# Side-chain chemistry of a minibinder against a Treponema glucosaminidase domain

This site on the glucosaminidase domain-containing protein from Treponema sp. posed a mixed chemical problem. Much of it consisted of loops, where exposed backbone groups lay among charged and hydrophobic side chains. A binder covering such a surface has to bury the greasy parts while replacing the hydrogen bonds that the polar parts made with water.

Target sequence: MFDKGVCNESTLVAFFLQQNPTFPKQQITEIAKLYIKESNYEGINSDIAFAQMCLETGYLTFGNLVTPQMNNFCGLGAIDKDHPGESFESVQMGIRAHIQHLHAYSTPEDILIKNELIDNRYKWVKPRGKAQTIFELTKTWAMDSEYGNKIDRILNQMEFK

Starting 73-residue minibinder: MTKEQLIRFLKFLIRFGPDEYAEVLEDYLEELENSDDDDDEPDEMFSVIMDQFRHNPDILFVMKALYSYLFRN

Predicted structure:
């Protein structure tokens, strides 16, 4: 569901630190605040966006082509050593780019993004606006048959009492 | 890469790649064939396609090999 997320900042932070206990609490608090703010502003479910970031970055361990300094929270352009991925000037801009990219897959073409366009791939997303549920991110956002199930498992853990 | 190179890449991948992804690739091919040259950014479109397949390393490997076969010599 791409409606409103149900987790507040403290819930997101507590969930994240359960998965990655050594990550600095102040940093994940800022990231969680920004995911809620940026998602809500563009009509994107903040729980889904945050869960997707956790999946895509291995709970911010990164550990491959994308480095923490790149502020690339969803692996945009990270293909190989010659194409290590996009870099964004700040944590906020990296999150904004993620939300815009998700907006392209999930939101009808006639509903425009409100912020300045940061995601240089936004125009080229196909299929446009077809992912109405997390399960429709499978074979749209990602050519991985388990992609929606992976996000669903994270959402169930996040929203557990 | 050029628009023509990307069209060749997509046609080959549609013909010889897994059928389950062909519909998405055909959407990209149609966009390229219907777009004006002024609006084309084939490098950006290629990047989005590679992003979608980066979650499938076996297919991504094949796509990289195809690119090398078609364009690096």

All structures and binding effects here were computed, and none was measured. Each step made substitutions in the working design, meaning the best binder up to that point.

## Step 1: Val48Ala and Gln52Tyr

The variant with Val48Ala and Gln52Tyr, both in helix 3, underperformed the starting design in predicted binding and was dropped. Val48 had rested against target Arg121 and Trp124. Gln52 had hydrogen-bonded to target Tyr105 and the backbone of Lys126, Thr140 and Met143. The variant could not be placed reliably on the target. Tyrosine may have been too bulky for that polar niche, or alanine too small to replace valine.

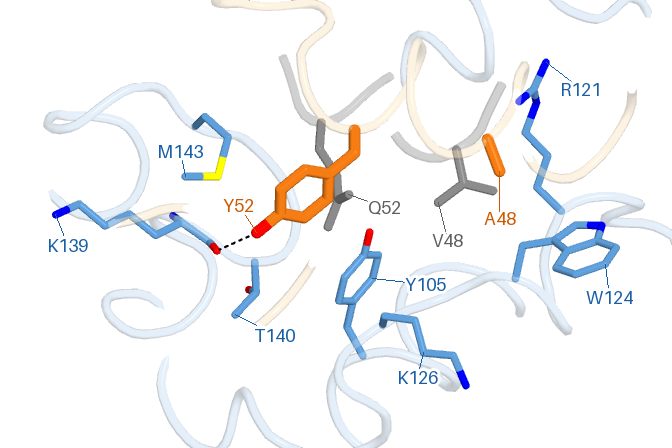
Gln52Tyr and Val48Ala, with old side chains gray, new ones orange and target residues blue, including Tyr105, Arg121, Trp124 and Met143. Throughout, dashed lines are the polar contacts of just the one model drawn; the text counts only contacts that most of the models share.

## Step 2: Asp51Pro

Computed against the working design, Asp51Pro in helix 3 came out negative for binding. Asp51 had touched target Leu76, hydrogen-bonded to the Gly77 backbone and formed a salt bridge with Arg121. No trustworthy binding geometry emerged with proline, which cannot make those polar contacts and may also have distorted the helix. Aspartate stayed.

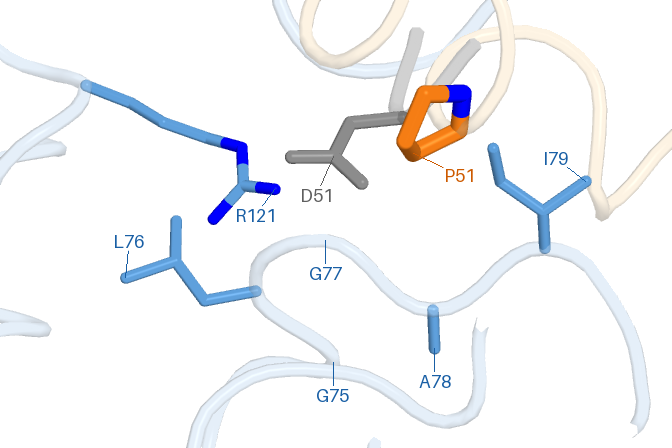
Asp51Pro beside target Leu76, Gly77 and Arg121.

## Step 3: Tyr28His

The predicted effect of Tyr28His, in helix 2, was positive, and it entered the working design. Histidine still lay against target Lys126 but lacked tyrosine's hydrogen bond to that residue's backbone. Elsewhere, binder Gln52 gained packing against target Tyr105, while binder Tyr21 lost its hydrogen bond to the target Met143 backbone. The smaller ring perhaps allowed better seating, though the contacts gave no clear explanation.

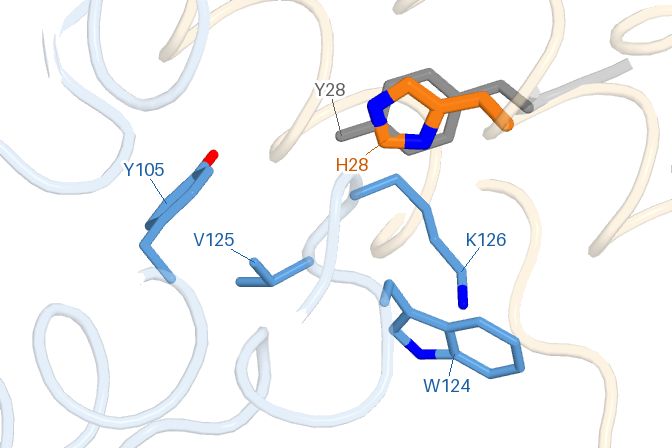
Tyr28His with target Tyr105, Trp124, Val125 and Lys126.

## Step 4: Asp27Leu

With Asp27Leu, also in helix 2, the binder was expected to hold the target more tightly, and the substitution was kept. Aspartate had only grazed target Lys126 and Pro127, whereas leucine settled against Pro127. A proline ring offers a nonpolar face, so a hydrocarbon probably suited it better than a carboxylate, which is costly to strip of water. Binder Lys64 meanwhile lost its packing against target Asp80.

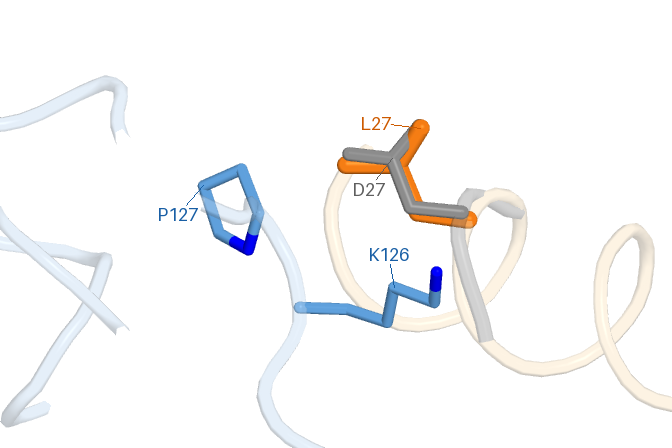
Asp27Leu next to target Lys126 and Pro127.

## Step 5: His28Asp and His55Ile

The modelled effect of His28Asp with His55Ile was severely detrimental, and both were discarded. His28 had leaned on target Lys126. His55, in the loop after helix 3, had hydrogen-bonded to target Glu56 while nestling against Ala142 and Tyr147. The new complex was too uncertain to interpret, so the damage could not be divided between the two lost histidines.

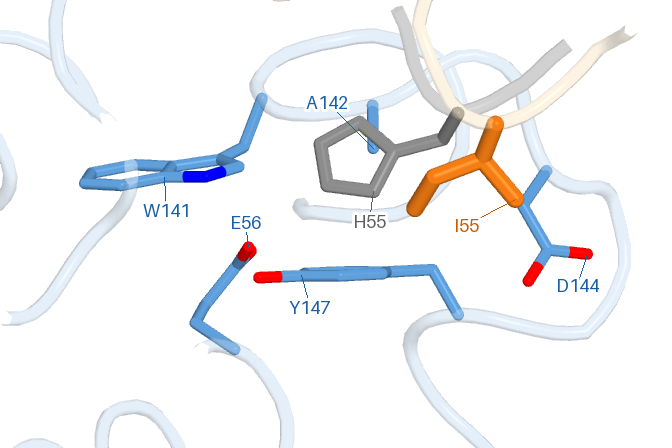
His55Ile among target Glu56, Ala142 and Tyr147.

## Step 6: Glu31Phe

The Glu31Phe variant showed essentially unchanged predicted binding and was not adopted. This helix 2 position gave up a salt bridge with target Lys126, kept packing there and reached Trp124. Among other shifts, binder Arg54 and Leu60 lost contact with target Ile79. The new aromatic packing plausibly just offset the losses.

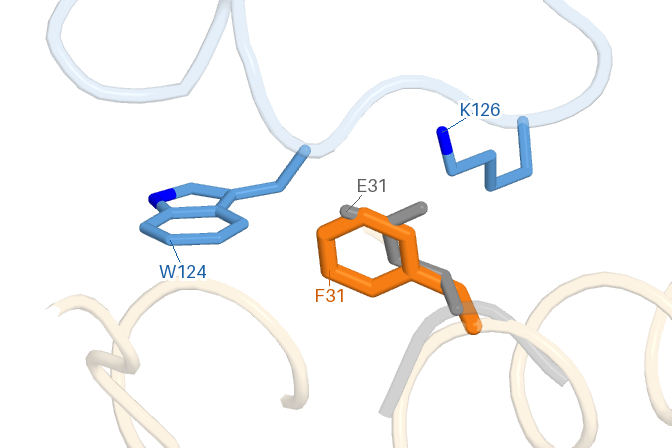
Glu31Phe with target Trp124 and Lys126.

## Step 7: Leu27Met and Glu41Asp

Leu27Met with Glu41Asp fell short of the working design in computed binding, so neither was kept. Methionine still covered target Pro127, but the shorter aspartate, in the loop before helix 3, scarcely reached target Trp124, where glutamate had packed. Either that lost reach or methionine's greater flexibility could have been responsible.

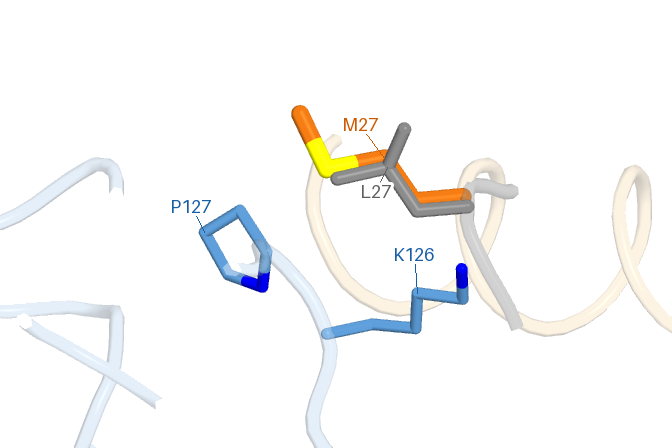
Leu27Met near target Lys126 and Pro127.

## Step 8: Met45Ile and Lys64Leu

The computed comparison for Met45Ile with Lys64Leu was positive for binding, and both were carried forward. In helix 3, isoleucine preserved methionine's contact with target Trp124. In helix 4, leucine exchanged lysine's salt bridge with target Asp80 for packing against Ile79. Binder Glu44 also moved its hydrogen bond from target Trp124 to Asn120. Exposed salt bridges often contribute little, so the hydrophobic exchange may have paid, but neither substitution was tested alone.

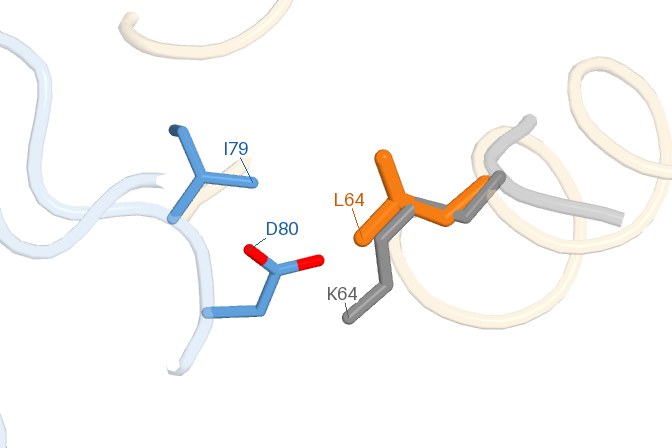
Lys64Leu beside target Ile79 and Asp80.

## Step 9: Glu20Ser and His55Phe

Together, Glu20Ser and His55Phe had a negative predicted effect and were dropped. Glu20 in helix 2 had formed a salt bridge with target Lys139, while serine made no lasting contact. Phenylalanine retained histidine's packing partners and added target Asp144, but could not hydrogen-bond to Glu56. Each substitution thus removed a polar interaction, and either loss might have mattered.

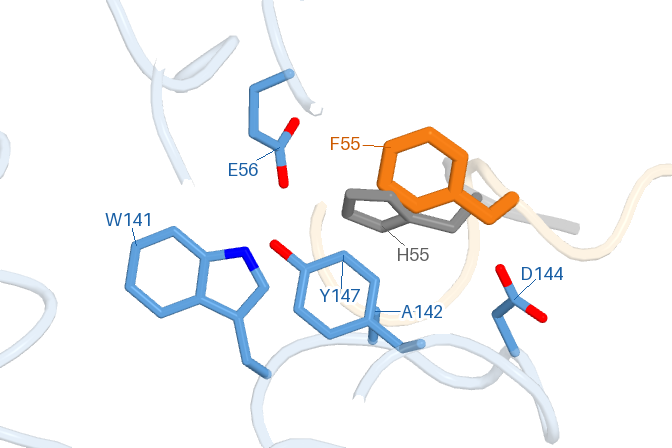
His55Phe with target Glu56, Ala142, Asp144 and Tyr147.

## Step 10: Ile45Met and Phe53Tyr

The binder with Ile45Met and Phe53Tyr, both in helix 3, was expected to bind less tightly and was set aside. Position 45 still met target Trp124, and position 53 still met target Met143. However, binder Glu44 lost its hold on target Asn120 and Trp124. Methionine may have disturbed its neighbour, or the tyrosine hydroxyl may have been awkward to bury.

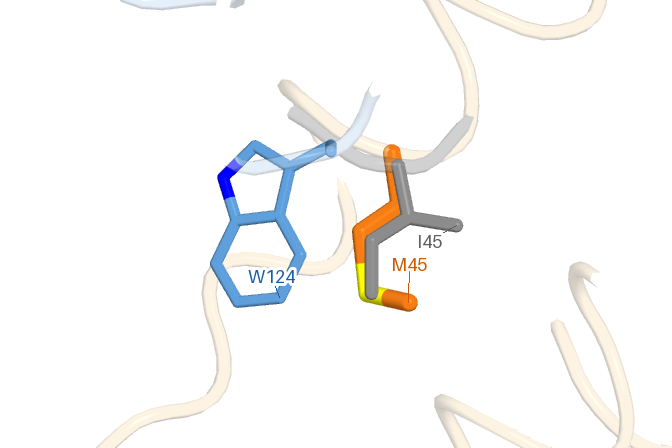
Ile45Met next to target Trp124.

## Step 11: His55Met

His55Met alone was detrimental to modelled binding, so histidine remained. Methionine touched target Tyr147 but lost the packing against Glu56 and Ala142 and the hydrogen bond to Glu56. This step isolated position 55 and suggested that a compact ring able to donate a hydrogen bond suited the nearby carboxylate. Isoleucine and phenylalanine had also lacked such a donor.

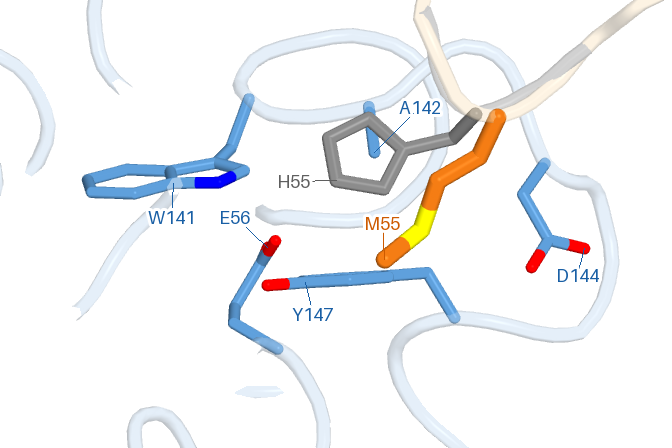
His55Met among target Glu56, Ala142 and Tyr147.

## Step 12: Ser47Tyr and Arg54Ala

The variant carrying Ser47Tyr and Arg54Ala in helix 3 showed reduced predicted binding and was discarded. Tyrosine replaced serine's hydrogen bond to target Arg121 with packing against Ile79, His83 and Arg121. Alanine abandoned arginine's salt bridge with target Glu56 and its contacts with Gly75 and Ile79. Emptying that space may have outweighed the added packing, although tyrosine could itself have been a liability.

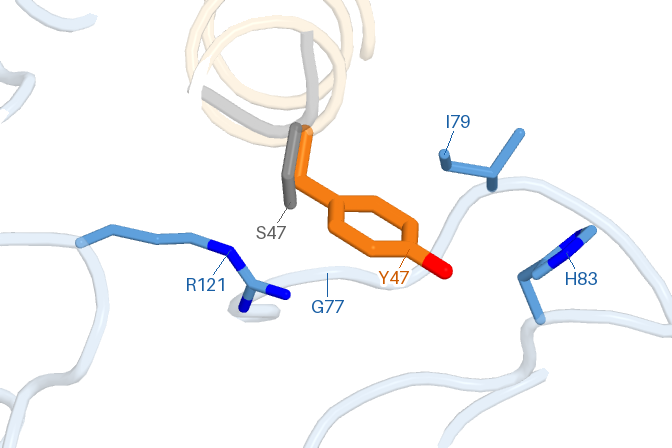
Ser47Tyr with target Gly77, Ile79, His83 and Arg121.

## Step 13: Leu60His

Leu60His in helix 4 roughly matched the working design in predicted binding, and leucine stayed. Histidine only brushed target Ile79, which leucine had packed against. Binder Leu64 also left that residue as binder Phe46 moved onto it, perhaps compensating. Binder Asp51 lost its salt bridge with target Arg121 without an evident net penalty.

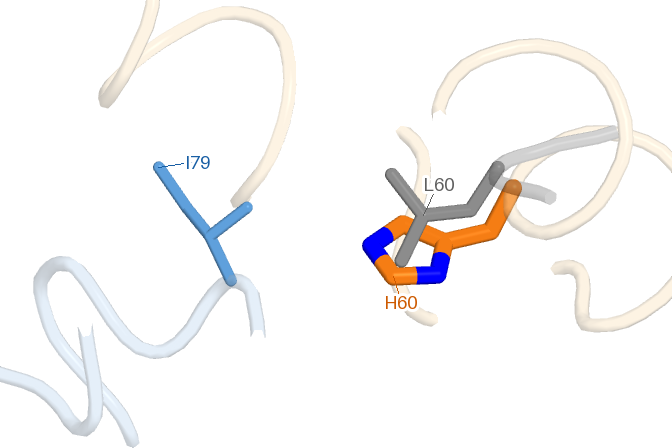
Leu60His near target Ile79.

## Step 14: Asn34Ser

The computed outcome for Asn34Ser was about flat, and it was not carried forward. Neither side chain at this helix 2 position engaged the target consistently, so swapping one small polar group for another probably left the interface alone.

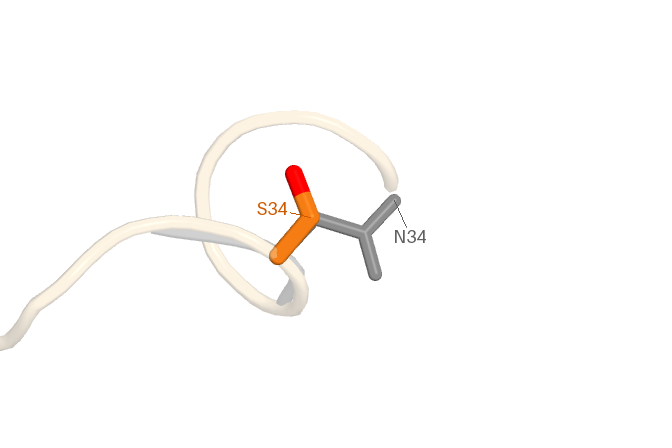
Asn34Ser, with no target residue close enough to be drawn.

## Step 15: Tyr21Trp and His55Phe

The predicted effect of Tyr21Trp with His55Phe was negative, and the pair was dropped. Tyr21 in helix 2 had lain across target Lys139 and Met143, but the larger tryptophan found no stable contact. Phe55 touched target Ala142, Asp144 and Tyr147, again without a hydrogen bond to Glu56. Binder Gln44's predecessor aside, packing by Gln52 and Arg54 also slipped, suggesting a poorer fit beyond the substituted positions.

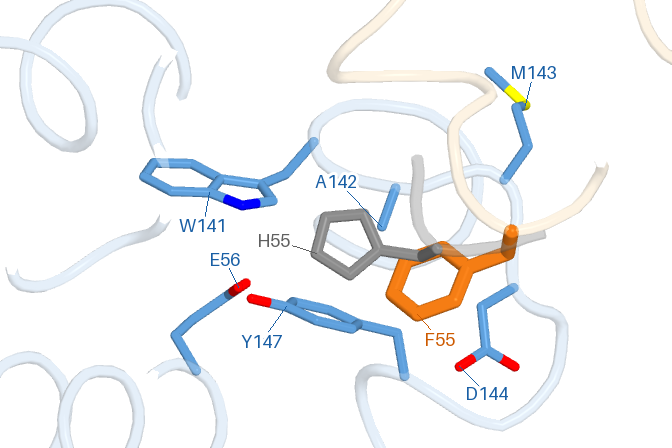
His55Phe beside target Glu56, Ala142, Met143, Asp144 and Tyr147.

## Step 16: Val24Ala and Asp40Leu

With Val24Ala and Asp40Leu, the binder was expected to bind about as tightly as the working design, which was retained. Alanine in helix 2 still reached target Met143. Leucine in the loop packed against target Trp124, which aspartate had merely skimmed. The substitutions may have cancelled, or each may have mattered little.

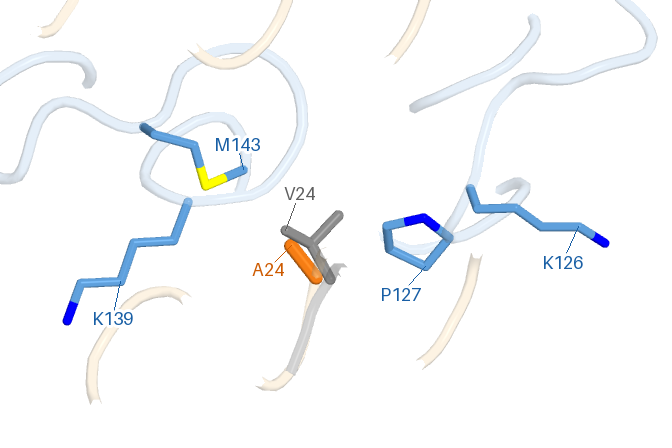
Val24Ala with target Lys126, Pro127, Lys139 and Met143.

## Step 17: Val24Glu and Glu41Phe

Val24Glu with Glu41Phe was unfavorable for computed binding, and neither was kept. Glu24 maintained contact with target Met143 and reached Lys139 without forming a salt bridge. Phe41 lay against target Trp124, as glutamate had, and binder Glu44 lost its hydrogen bond to target Asn120. An unpaired charge beside methionine was one possible cost, though it was not tested separately.

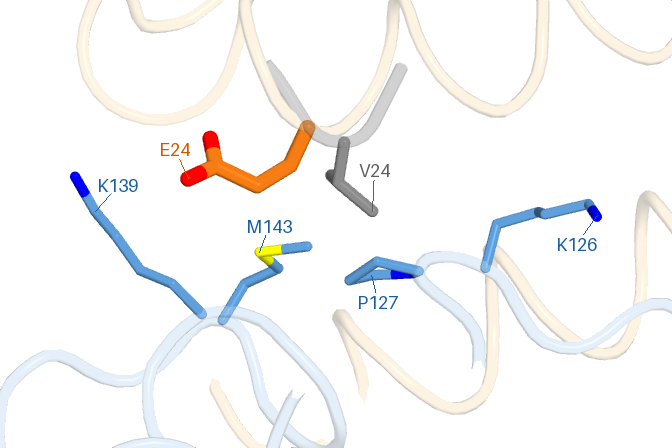
Val24Glu near target Lys126, Pro127, Lys139 and Met143.

## Step 18: Glu44Gln and Arg54Lys

The variant with Glu44Gln and Arg54Lys, both in helix 3, showed improved predicted binding and became the working design. Glutamine packed against target Asn120 and hydrogen-bonded to Trp124, reversing glutamate's arrangement. Lysine gave up the salt bridge with target Glu56 but stayed against Ile79 and hydrogen-bonded to the backbone of Gly75 and Ala78.

Its compact ammonium group may have suited the loop's carbonyls, but the credit could not be assigned to either substitution. Binder Tyr21 also regained its hydrogen bond to the target Met143 backbone, and binder Arg72 formed a salt bridge with target Asp82.

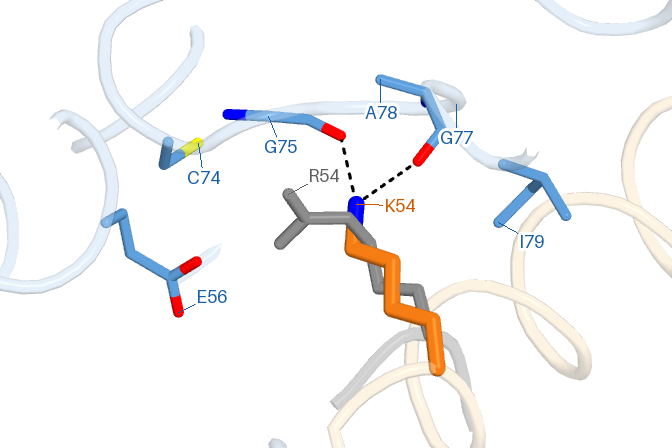
Arg54Lys among target Glu56, Gly75, Ala78 and Ile79.

## Step 19: Met50Phe and Asp51Gly

Met50Phe with Asp51Gly, both in helix 3, fell far below the working design in predicted binding and was discarded. Phenylalanine kept methionine's contact with target Ile79 and added Ala78. Glycine lost aspartate's interactions with target Leu76, Gly77 and Arg121, and hardly reached Trp141. Given the Asp51Pro result, losing aspartate seemed the likelier cause, though both glycine and proline can also destabilize a helix.

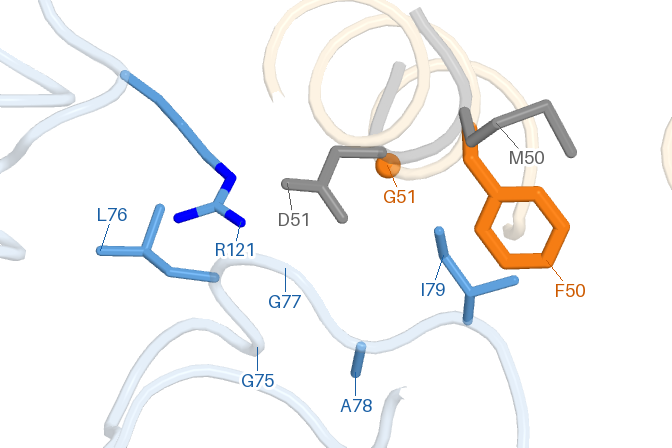
Asp51Gly and Met50Phe with target Leu76, Gly77, Ala78, Ile79 and Arg121.

## The resulting design

The best design came from step 18 and carried Asp27Leu, Tyr28His, Glu44Gln, Met45Ile, Arg54Lys and Lys64Leu. Its predicted binding was far better than that of the starting design, and its interface was modelled with confidence.

Final sequence: MTKEQLIRFLKFLIRFGPDEYAEVLELHLEELENSDDDDDEPDQIFSVIMDQFKHNPDILFVMLALYSYLFRN

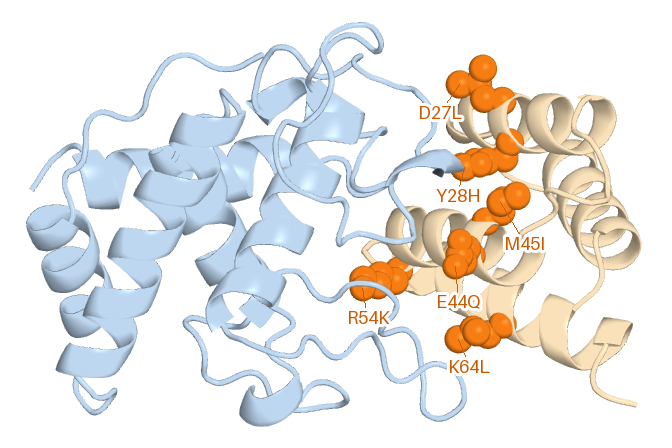
The whole final complex, with the target pale blue, the binder pale orange and side chains that differ from the start as orange spheres.

## What this target wants from a binder

The predictions favored a polar centre on helix 3 and the following loop. Binder Asp51 supplied a carboxylate for target Gly77 and Arg121, and binder Gln52 an amide for target Tyr105 and nearby backbone. Binder His55 offered a hydrogen-bonding ring to target Glu56. Position 54 appeared to need a long cationic side chain, with lysine doing best when paired with Gln44.

Around that centre, they favored moderately sized packing groups: binder Leu27 on target Pro127 and binder His28 on target Lys126, each supported by a single substitution. Binder Ile45 on target Trp124 and binder Leu64 on target Ile79 were supported only jointly. Binder Tyr21, Val24 and Phe53 covered target Met143.

The predictions argued against proline or glycine at binder position 51 and nonpolar replacements at 55. Less certainly, they disfavored extra bulk at 21 or 52, charge at 24 and truncation at 48 or 54. Additional hydrophobic contact with target Trp124, from binder positions 31 or 40, brought no clear predicted gain in the variants tried.